# Minibinder mutants against a Q55878-like protein

The target was a protein from Cyanophyceae similar to Q55878, or possibly one domain of it.

Target sequence: MQTKPLESNTTNLIKLRSSQPESLKAMIQTDLNNRLRDLESGLQKTQARLKQFETQYQWSTEQFVDLFTNDQLQHSEDFDEWLGESWMLDKIQQKIAIIKEIEFVD

Starting binder sequence: GLNPAEKEAGGRAVRRQVGRLAYTLIKAAPRMSPEALRAIKNQFRGLREFAKNRLEEPWLAEFAEDLMDEVQELIEEAKAAEAS

This is the structural model for those sequences.
């Protein structure tokens, strides 16, 4: 159950001043779209690596992270890489979410 | 310059080393000195330069730079903890 949030989100604004605001907005939007495209390419590569590990070990990445967190795994290079790939996935997803939530407001 | 197969192998090597450094940070960062954390940052810097200049993969270089920034925050936290 969730209620509609209050207008507190309006305090998370960044204000930019420019003599050419339309040009600046267009430049920012282009750079954000390019960055998003690069992030989604990285996401696909990271997801493919995670699937390779999941197929090899017959665990989901969630199961792997749970075993790692509970110190139930012996150290190995594969587990180092799997953990790193899951970390990279988390970071890529966080950055994609930040970009996708951007609203240009008046 | 690198051919496509070499770039593919290099990309996997960068991702593997990022993973190993991540493991170290997750398990040990709260106990690492600022100097040890700076060594990790320098390894990410090397990975950034390789991804940018040899692999020509901008997203991977940007990711390495973001990790350098994150490690810099850990360095500042470690320095603050030593001062308190």
């Amino acid at each position: 159950m969730q209620t509609k949030p209050l207008e507190s989100n309006t305090t998370n604004l960044i204000k930019l001043r420019s003599s050419q605001p339309e040009s600046l907005k267009a430049m920012i939007q282009t750079d954000l779209n390019n960055r998003l495209r690069d992030l989604e390419s990285g996401l696909q590569k990271t997801q493919a690596r995670l699937k390779q590990f999941e197929t090899q070990y017959q665990w989901s990445t969630e199961q792997f992270v749970d075993l790692f967190t509970n110190d139930q795994l012996q150290h190995s290079e594969d587990f180092d890489e799997w953990l790193g790939e899951s970390w990279m996935l988390d970071k890529i997803q966080q950055k994609i979410a930040i970009i996708k939530e951007i609203e240009f407001v008046d | 310059g690198l051919n496509p197969a070499e770039k593919e192998a290099g990309g996997r090597a960068v991702r593997r080393q990022v993973g190993r450094l991540a493991y170290t940070l997750i398990k040990a960062a709260p106990r690492m000195s600022p100097e040890a954390l700076r060594a990790i940052k320098n390894q990410f810097r090397g990975l950034r330069e390789f991804a940018k200049n040899r692999l020509e993969e901008p997203w991977l270089a940007e990711f390495a730079e973001d990790l350098m920034d994150e490690v810099q925050e850990l360095i500042e936290e470690a320095k603050a903890a030593e001062a308190s």

All structures and binding outcomes here are computed predictions, with no measurements behind them.

## G19Y+A22M

In helix 1 of the starting binder, the first incumbent, G19 grazed target D80 and G84, and A22 rested on target W87. Compared with the incumbent, the G19Y+A22M mutant showed essentially no change in predicted affinity and was not kept. Y19 lay against target E81, G84, E85 and M88 and hydrogen-bonded to E85, while M22 stayed on W87. The broader contact brought no evident benefit.

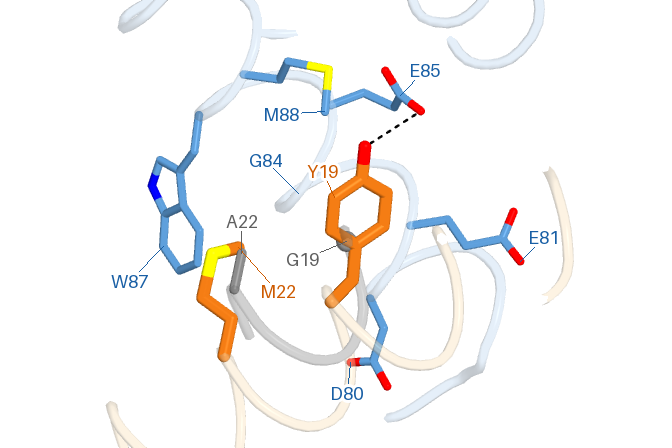
G19Y+A22M, with old side chains in gray, new ones in orange, and target residues including G84, E85, W87 and M88 in blue. Here and below, any dashes link polar atoms that lie close in one sampled model; the text goes by what most predictions agree on, which may be fewer bonds.

## R16G+G19A

Binder R16, in helix 1, formed a salt bridge with target E81, a turn away from binder G19. Predicted affinity after R16G+G19A stood about level with that of the incumbent, which remained. G16 only brushed E81, and A19 touched target D80 and G84 as lightly as glycine had. The salt bridge appeared dispensable.

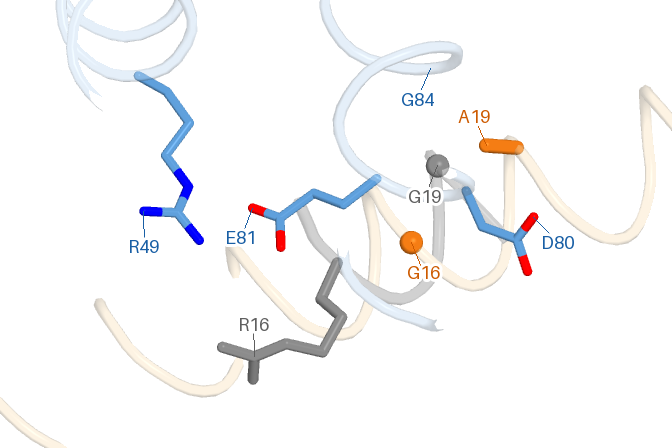
R16G+G19A near target D80, E81 and G84.

## E62Y

In binder helix 3, E62 made a salt bridge with target R35. With E62Y, the complex was predicted to form far more readily, and this mutant became the incumbent. Y62 lay against both R35 and D38 of the target. An aromatic ring may suit this patch of mixed charge because it can cover both side chains without repelling either.

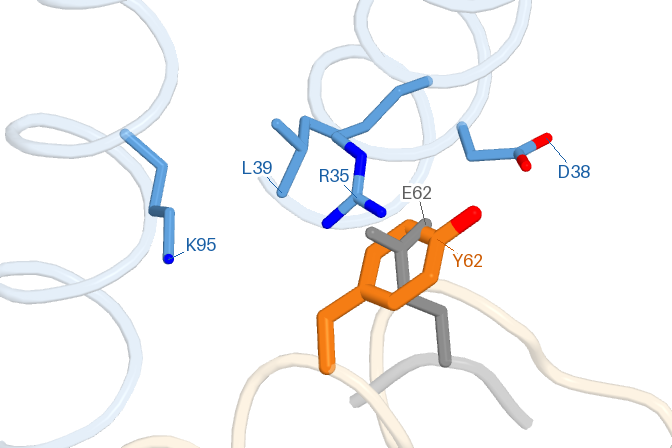
E62Y with target R35, D38, L39 and K95.

## A22W

A22W enlarged the small helix 1 residue that faced target W87. The predicted consequence was preserved binding, and the incumbent stayed. W22 reached target L83 as well as W87, but binder I26 lost contact with target T69 and W87, so the bulk may simply have traded one contact for another.

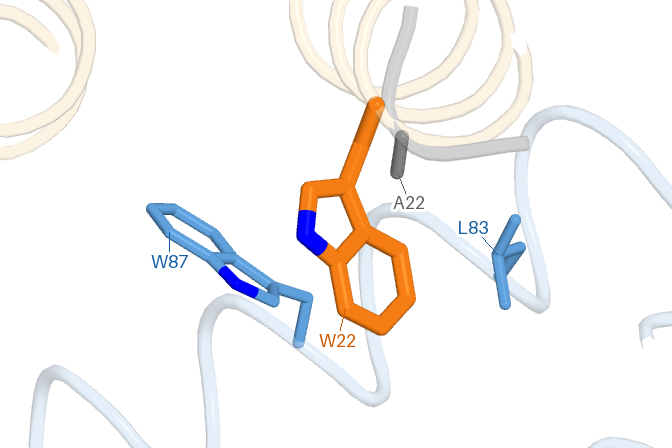
A22W beside target L83 and W87.

## R16Y+Y62R

Binder R16 lay along target E77, D80 and E81, while binder Y62 covered target R35 and D38. Relative to the incumbent, the binder carrying R16Y+Y62R showed a large loss of predicted affinity and was dropped. Y16 retained E77 and D80, and R62 left D38 and set its positive charge beside R35. Repulsion and loss of the ring at 62 were plausible causes, although neither mutation was tested alone.

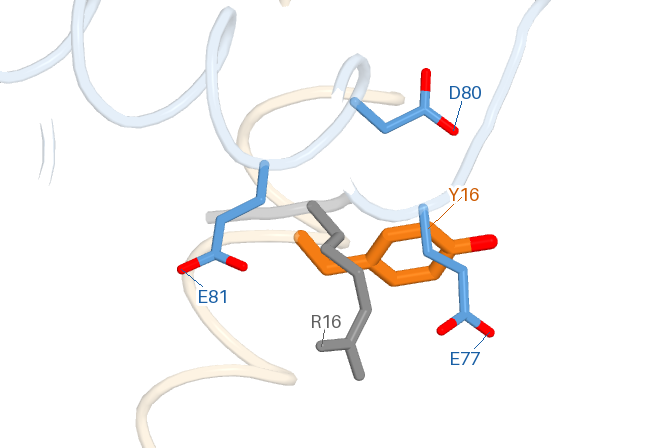
R16Y with target E77, D80 and E81.

## Y62W

Y62W put a larger ring in place of the binder tyrosine on target R35 and D38. Computed affinity afterwards stood level with that of the incumbent, so tyrosine was retained. W62 contacted target R35, L39 and K95. Either ring seemed adequate, suggesting that aromatic surface mattered more than the tyrosine hydroxyl.

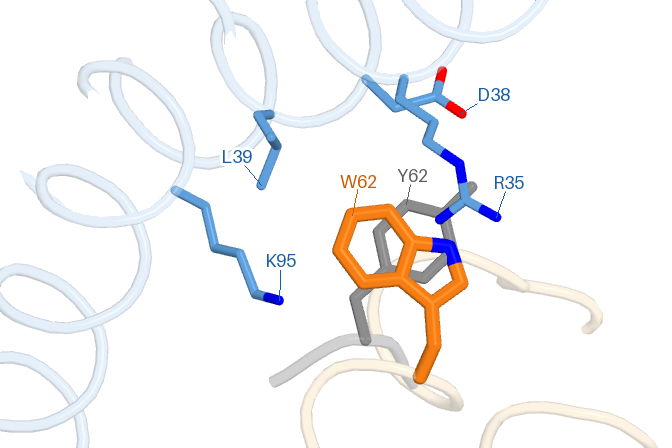
Y62W among target R35, D38, L39 and K95.

## R12N+Y62K

Binder R12, in helix 1, touched target E81 and sat near the like charge of target R49; binder Y62 lay on target R35 and D38. With R12N+Y62K, the complex was expected to form less readily, and the incumbent held. N12 still touched E81, while K62 brought a positive charge near R35 without the ring's packing. This echoed the arginine mutant at 62, though R12N may have shared the blame.

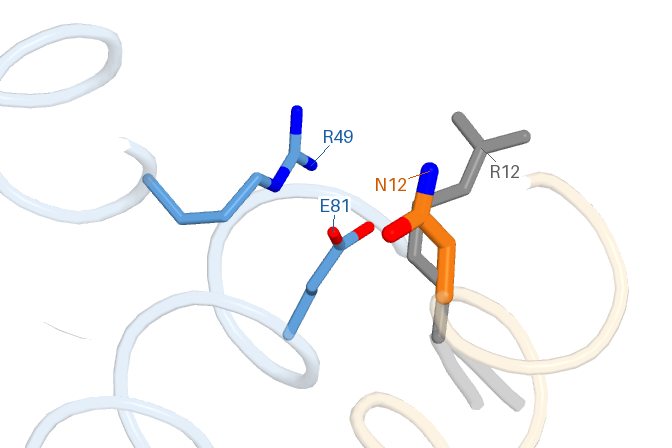
R12N near target R49 and E81.

## R16Y+W59I

W59, in binder helix 3, spanned target D38, G42, M88 and I92, and binder R16 lined target E77, D80 and E81. The modelled consequence of R16Y+W59I was greatly weakened binding, and the pair was discarded. I59 touched only target D38 and L39, and Y16 only E77. Losing hydrophobic contact between position 59 and target M88 and I92 may have hurt, but this could not be separated from the effect of R16Y.

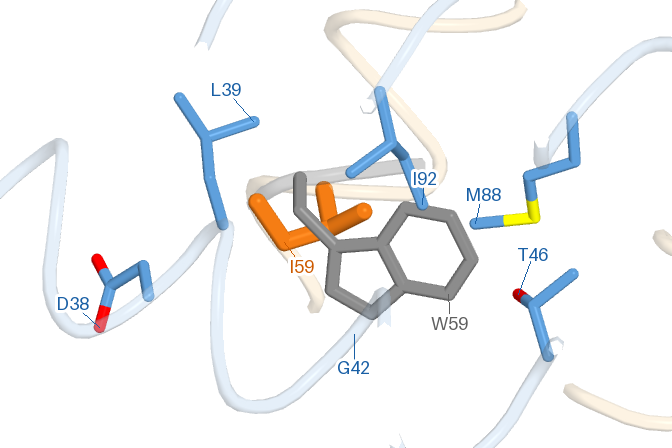
W59I with target D38, L39, G42, M88 and I92.

## R15M

Binder R15, in helix 1, formed a salt bridge with target E85 and leaned on target M88. Against the incumbent, the R15M mutant showed a gain in predicted affinity and took its place. M15 fitted against target G84, E85 and M88, while binder W59 exchanged target D38 for K45. A flexible, nonpolar side chain probably suited the surface around G84 and M88 better than a charge, which is costly to take out of water.

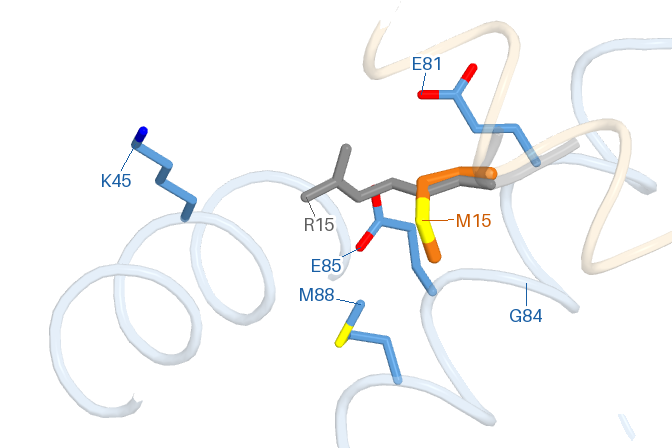
R15M beside target G84, E85 and M88.

## I26V

I26V shortened a helix 1 side chain that touched target T69 and W87. Predicted affinity stood level with that of the incumbent, and isoleucine stayed. V26 kept T69 but no longer reached W87, a contact that apparently added little from this position.

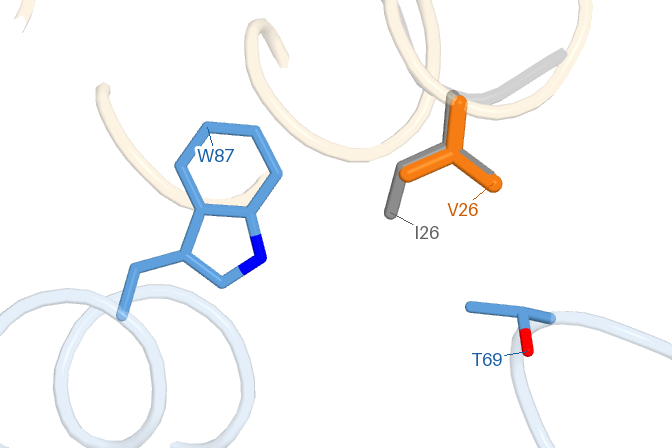
I26V with target T69 and W87.

## K27R

K27, in binder helix 1, hydrogen-bonded to the backbone of target T69 and formed a salt bridge with target D71. After K27R, the complex was predicted to form about as readily, and the mutation was not carried forward. Arginine reproduced both interactions, so either long, positive side chain seemed to serve.

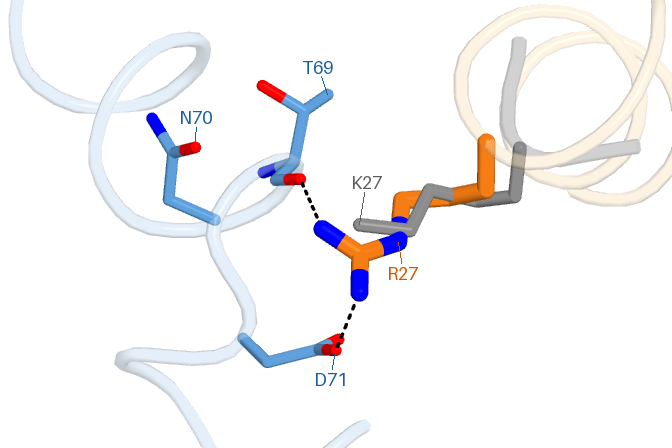
K27R next to target T69, N70 and D71.

## G19R

Binder G19 made only glancing contact with target D80, L83 and G84. The predicted consequence of G19R was much weaker binding, leaving the incumbent in place. The mutant could not be placed reliably on the target, so no contacts explained the loss. Size alone seemed an insufficient reason, since tyrosine had been tolerated here in an earlier double mutant.

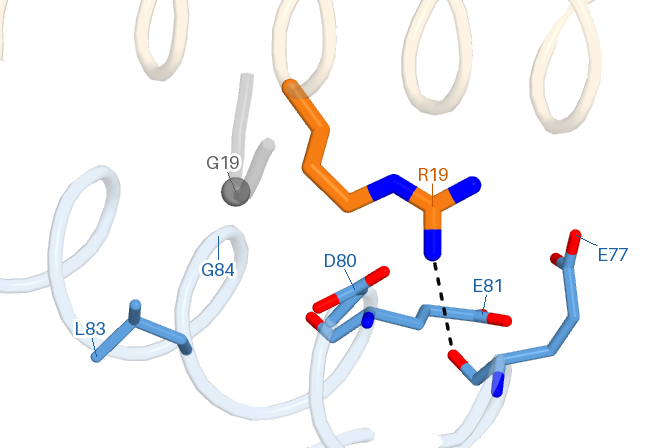
G19R with target E77, D80, E81, L83 and G84.

## R16Y+Y23Q

In binder helix 1, Y23 nestled against target F68 and H75 and hydrogen-bonded to target D71, while R16 lay along target E77, D80 and E81. Compared with the incumbent, the R16Y+Y23Q mutant showed a loss of predicted affinity and was set aside. Q23 kept F68 and hydrogen-bonded to H75 and D80, and Y16 lost E81. The new polar bonds may not have made up for the ring, but every mutant containing R16Y fared poorly, so the cause remained ambiguous.

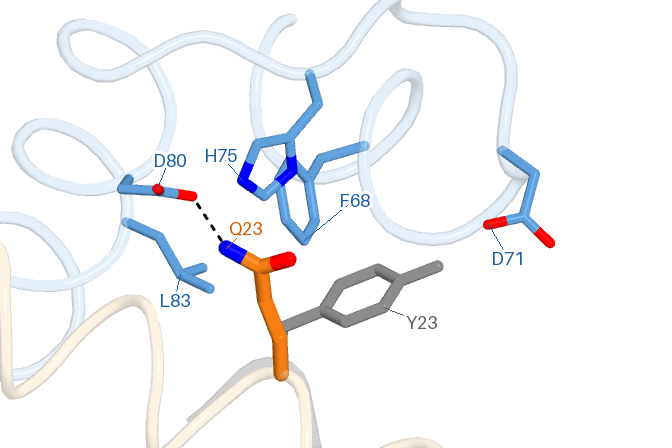
Y23Q among target F68, D71, H75 and D80.

## M15R+G19V

Binder M15 sat on target G84, E85 and M88, and binder G19 skimmed target D80, L83 and G84. Modelled affinity after M15R+G19V stood far below that of the incumbent, which was retained. The restored R15 made only faint contacts, V19 pressed on target E81 and G84, and binder R12 and R16 lost target E81 and E77, respectively. Undoing R15M probably explained part of the loss, and valine, which branches close to the backbone, may also have displaced helix 1.

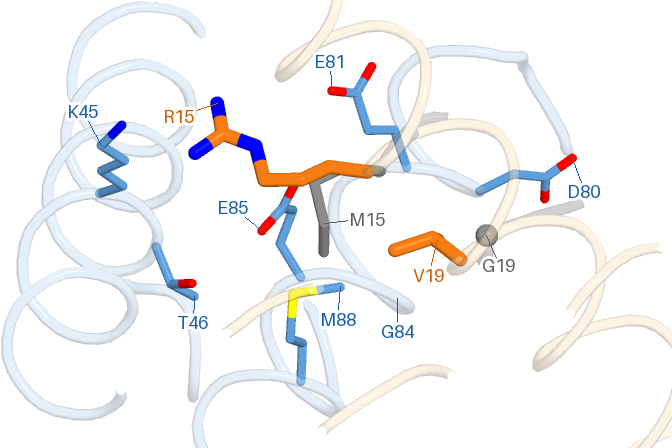
M15R+G19V, with the old binder laid onto the new pose, near target E81, G84, E85 and M88.

## W59L+E70D

In binder helix 3, W59 contacted target L39, G42, K45, M88 and I92, and E70 formed a salt bridge with target K91. With W59L+E70D, the complex was predicted to form more readily, and this mutant became the incumbent. L59 touched only M88, and D70 kept the bridge. Binder I26 gained contact with target L83, and binder D66 with K91, while binder E57 lost its bridge to target K45 and binder Y62 left target R35. The helices may have settled more favorably, but neither mutation could be credited alone.

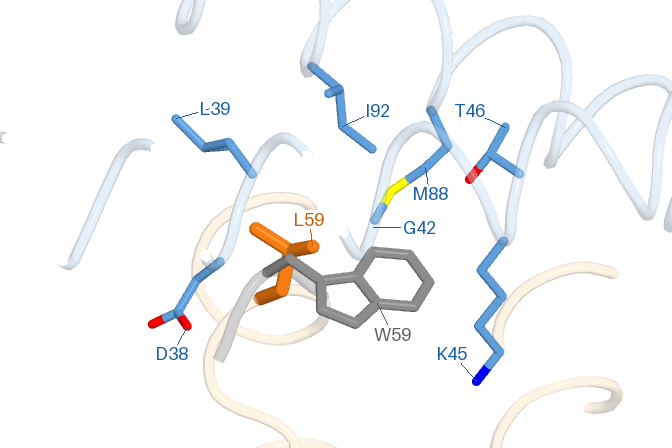
W59L with target L39, G42, K45, M88 and I92.

## I26L

Binder I26 now touched target T69, L83 and W87. The computed consequence of I26L was preserved binding, with no change of incumbent. L26 contacted only W87. As with valine, the position appeared to tolerate a different aliphatic shape.

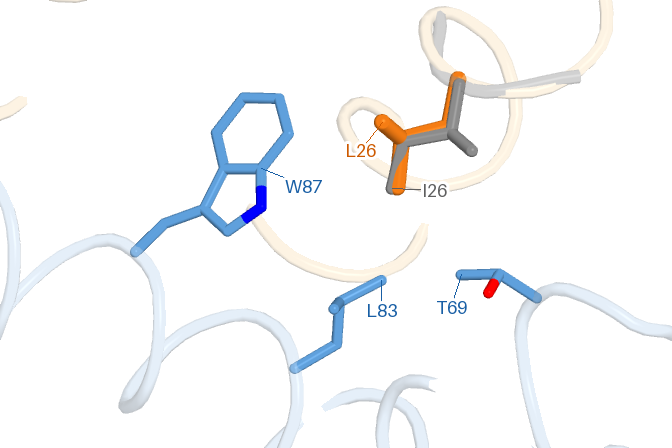
I26L beside target T69, L83 and W87.

## L60E+D66A

In binder helix 3, L60 rested on target M88, while D66 touched target K91 and formed a salt bridge with target K95. Relative to the incumbent, the binder carrying L60E+D66A showed a loss of predicted affinity and was not kept. E60 paired with target K45, A66 had no lasting target contact, and binder L59 also came off M88. The new salt bridge apparently failed to offset the lost hydrophobic cover, the lost K95 bridge, or both.

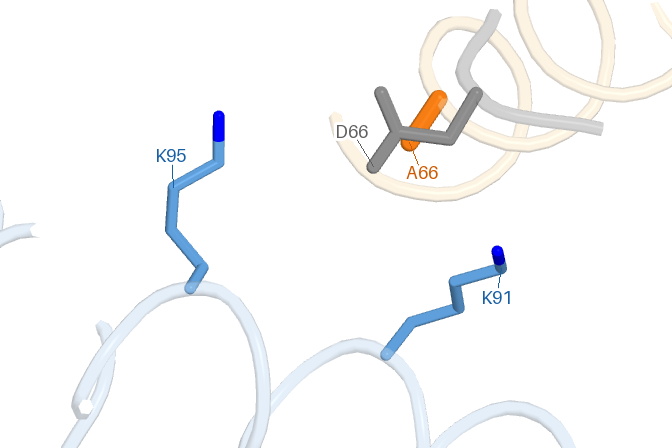
D66A near target K91 and K95.

## A5E

A5, early in binder helix 1, had no consistent contact with the target. Predicted affinity after A5E stood level with that of the incumbent, and alanine stayed. E5 did not engage the target either, as expected for a position away from the interface.

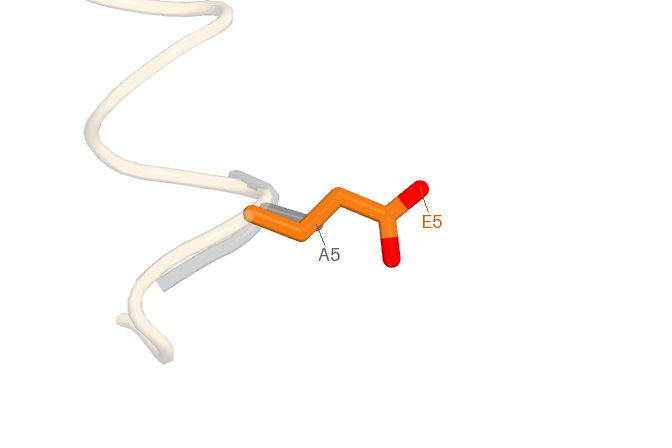
A5E, with no target residue close enough to be drawn.

## R16M

Binder R16 still ran along target E77, D80 and E81. With R16M, the complex was expected to form about as readily, and the incumbent remained. M16 kept E77 and E81, suggesting again that a positive charge was not essential here despite the acidic surroundings.

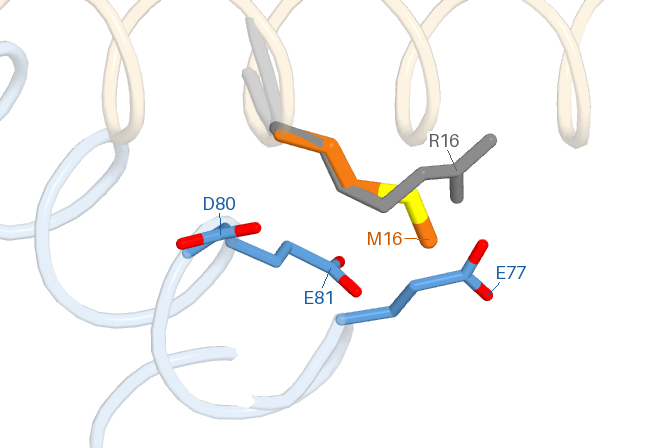
R16M with target E77, D80 and E81.

## R15M+W59L+E62Y+E70D

The best design in the series carried R15M+W59L+E62Y+E70D. It was predicted to bind far better than the starting binder, with a confidently modelled interface.

Final binder sequence: GLNPAEKEAGGRAVMRQVGRLAYTLIKAAPRMSPEALRAIKNQFRGLREFAKNRLEEPLLAYFAEDLMDDVQELIEEAKAAEAS

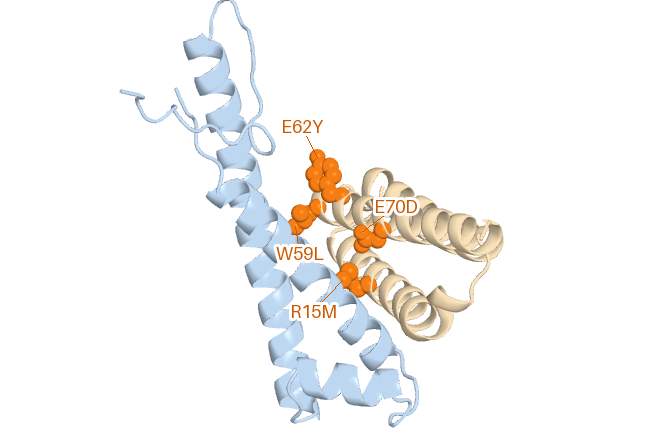
The whole final complex, with the target in pale blue, the binder in pale orange and the side chains that differ from the start as orange spheres.

The predictions favored a binder that covered target W87 and M88 with nonpolar side chains from helices 1 and 3. Binder M15, L59, L60 and F63 surrounded M88, while binder A22, L25, I26, F63 and L67 met W87. Methionine outperformed arginine at 15 despite giving up a salt bridge. At 59, leucine retained M88 and isoleucine did not, although each was tested alongside another mutation.

Around this core, the favored binder kept Y23 against target F68 and H75, a positive residue at 27 for target D71, and acidic residues at 66 and 70 for target K95 and K91. Tyrosine at binder position 62 gave the largest predicted gain, and tryptophan served equally well. However, Y62 was not among the final interface contacts, so direct packing may not fully explain its value.

Binder positions 5, 22 and 26 tolerated the substitutions tried, and 16 accepted methionine or, in a pair, glycine. The predictions argued against arginine at 19. On the less certain evidence of double mutants, they also disfavored valine at 19, tyrosine at 16, glutamine at 23, isoleucine at 59, a positive charge at 62 beside target R35, and giving up binder L60 and D66 together.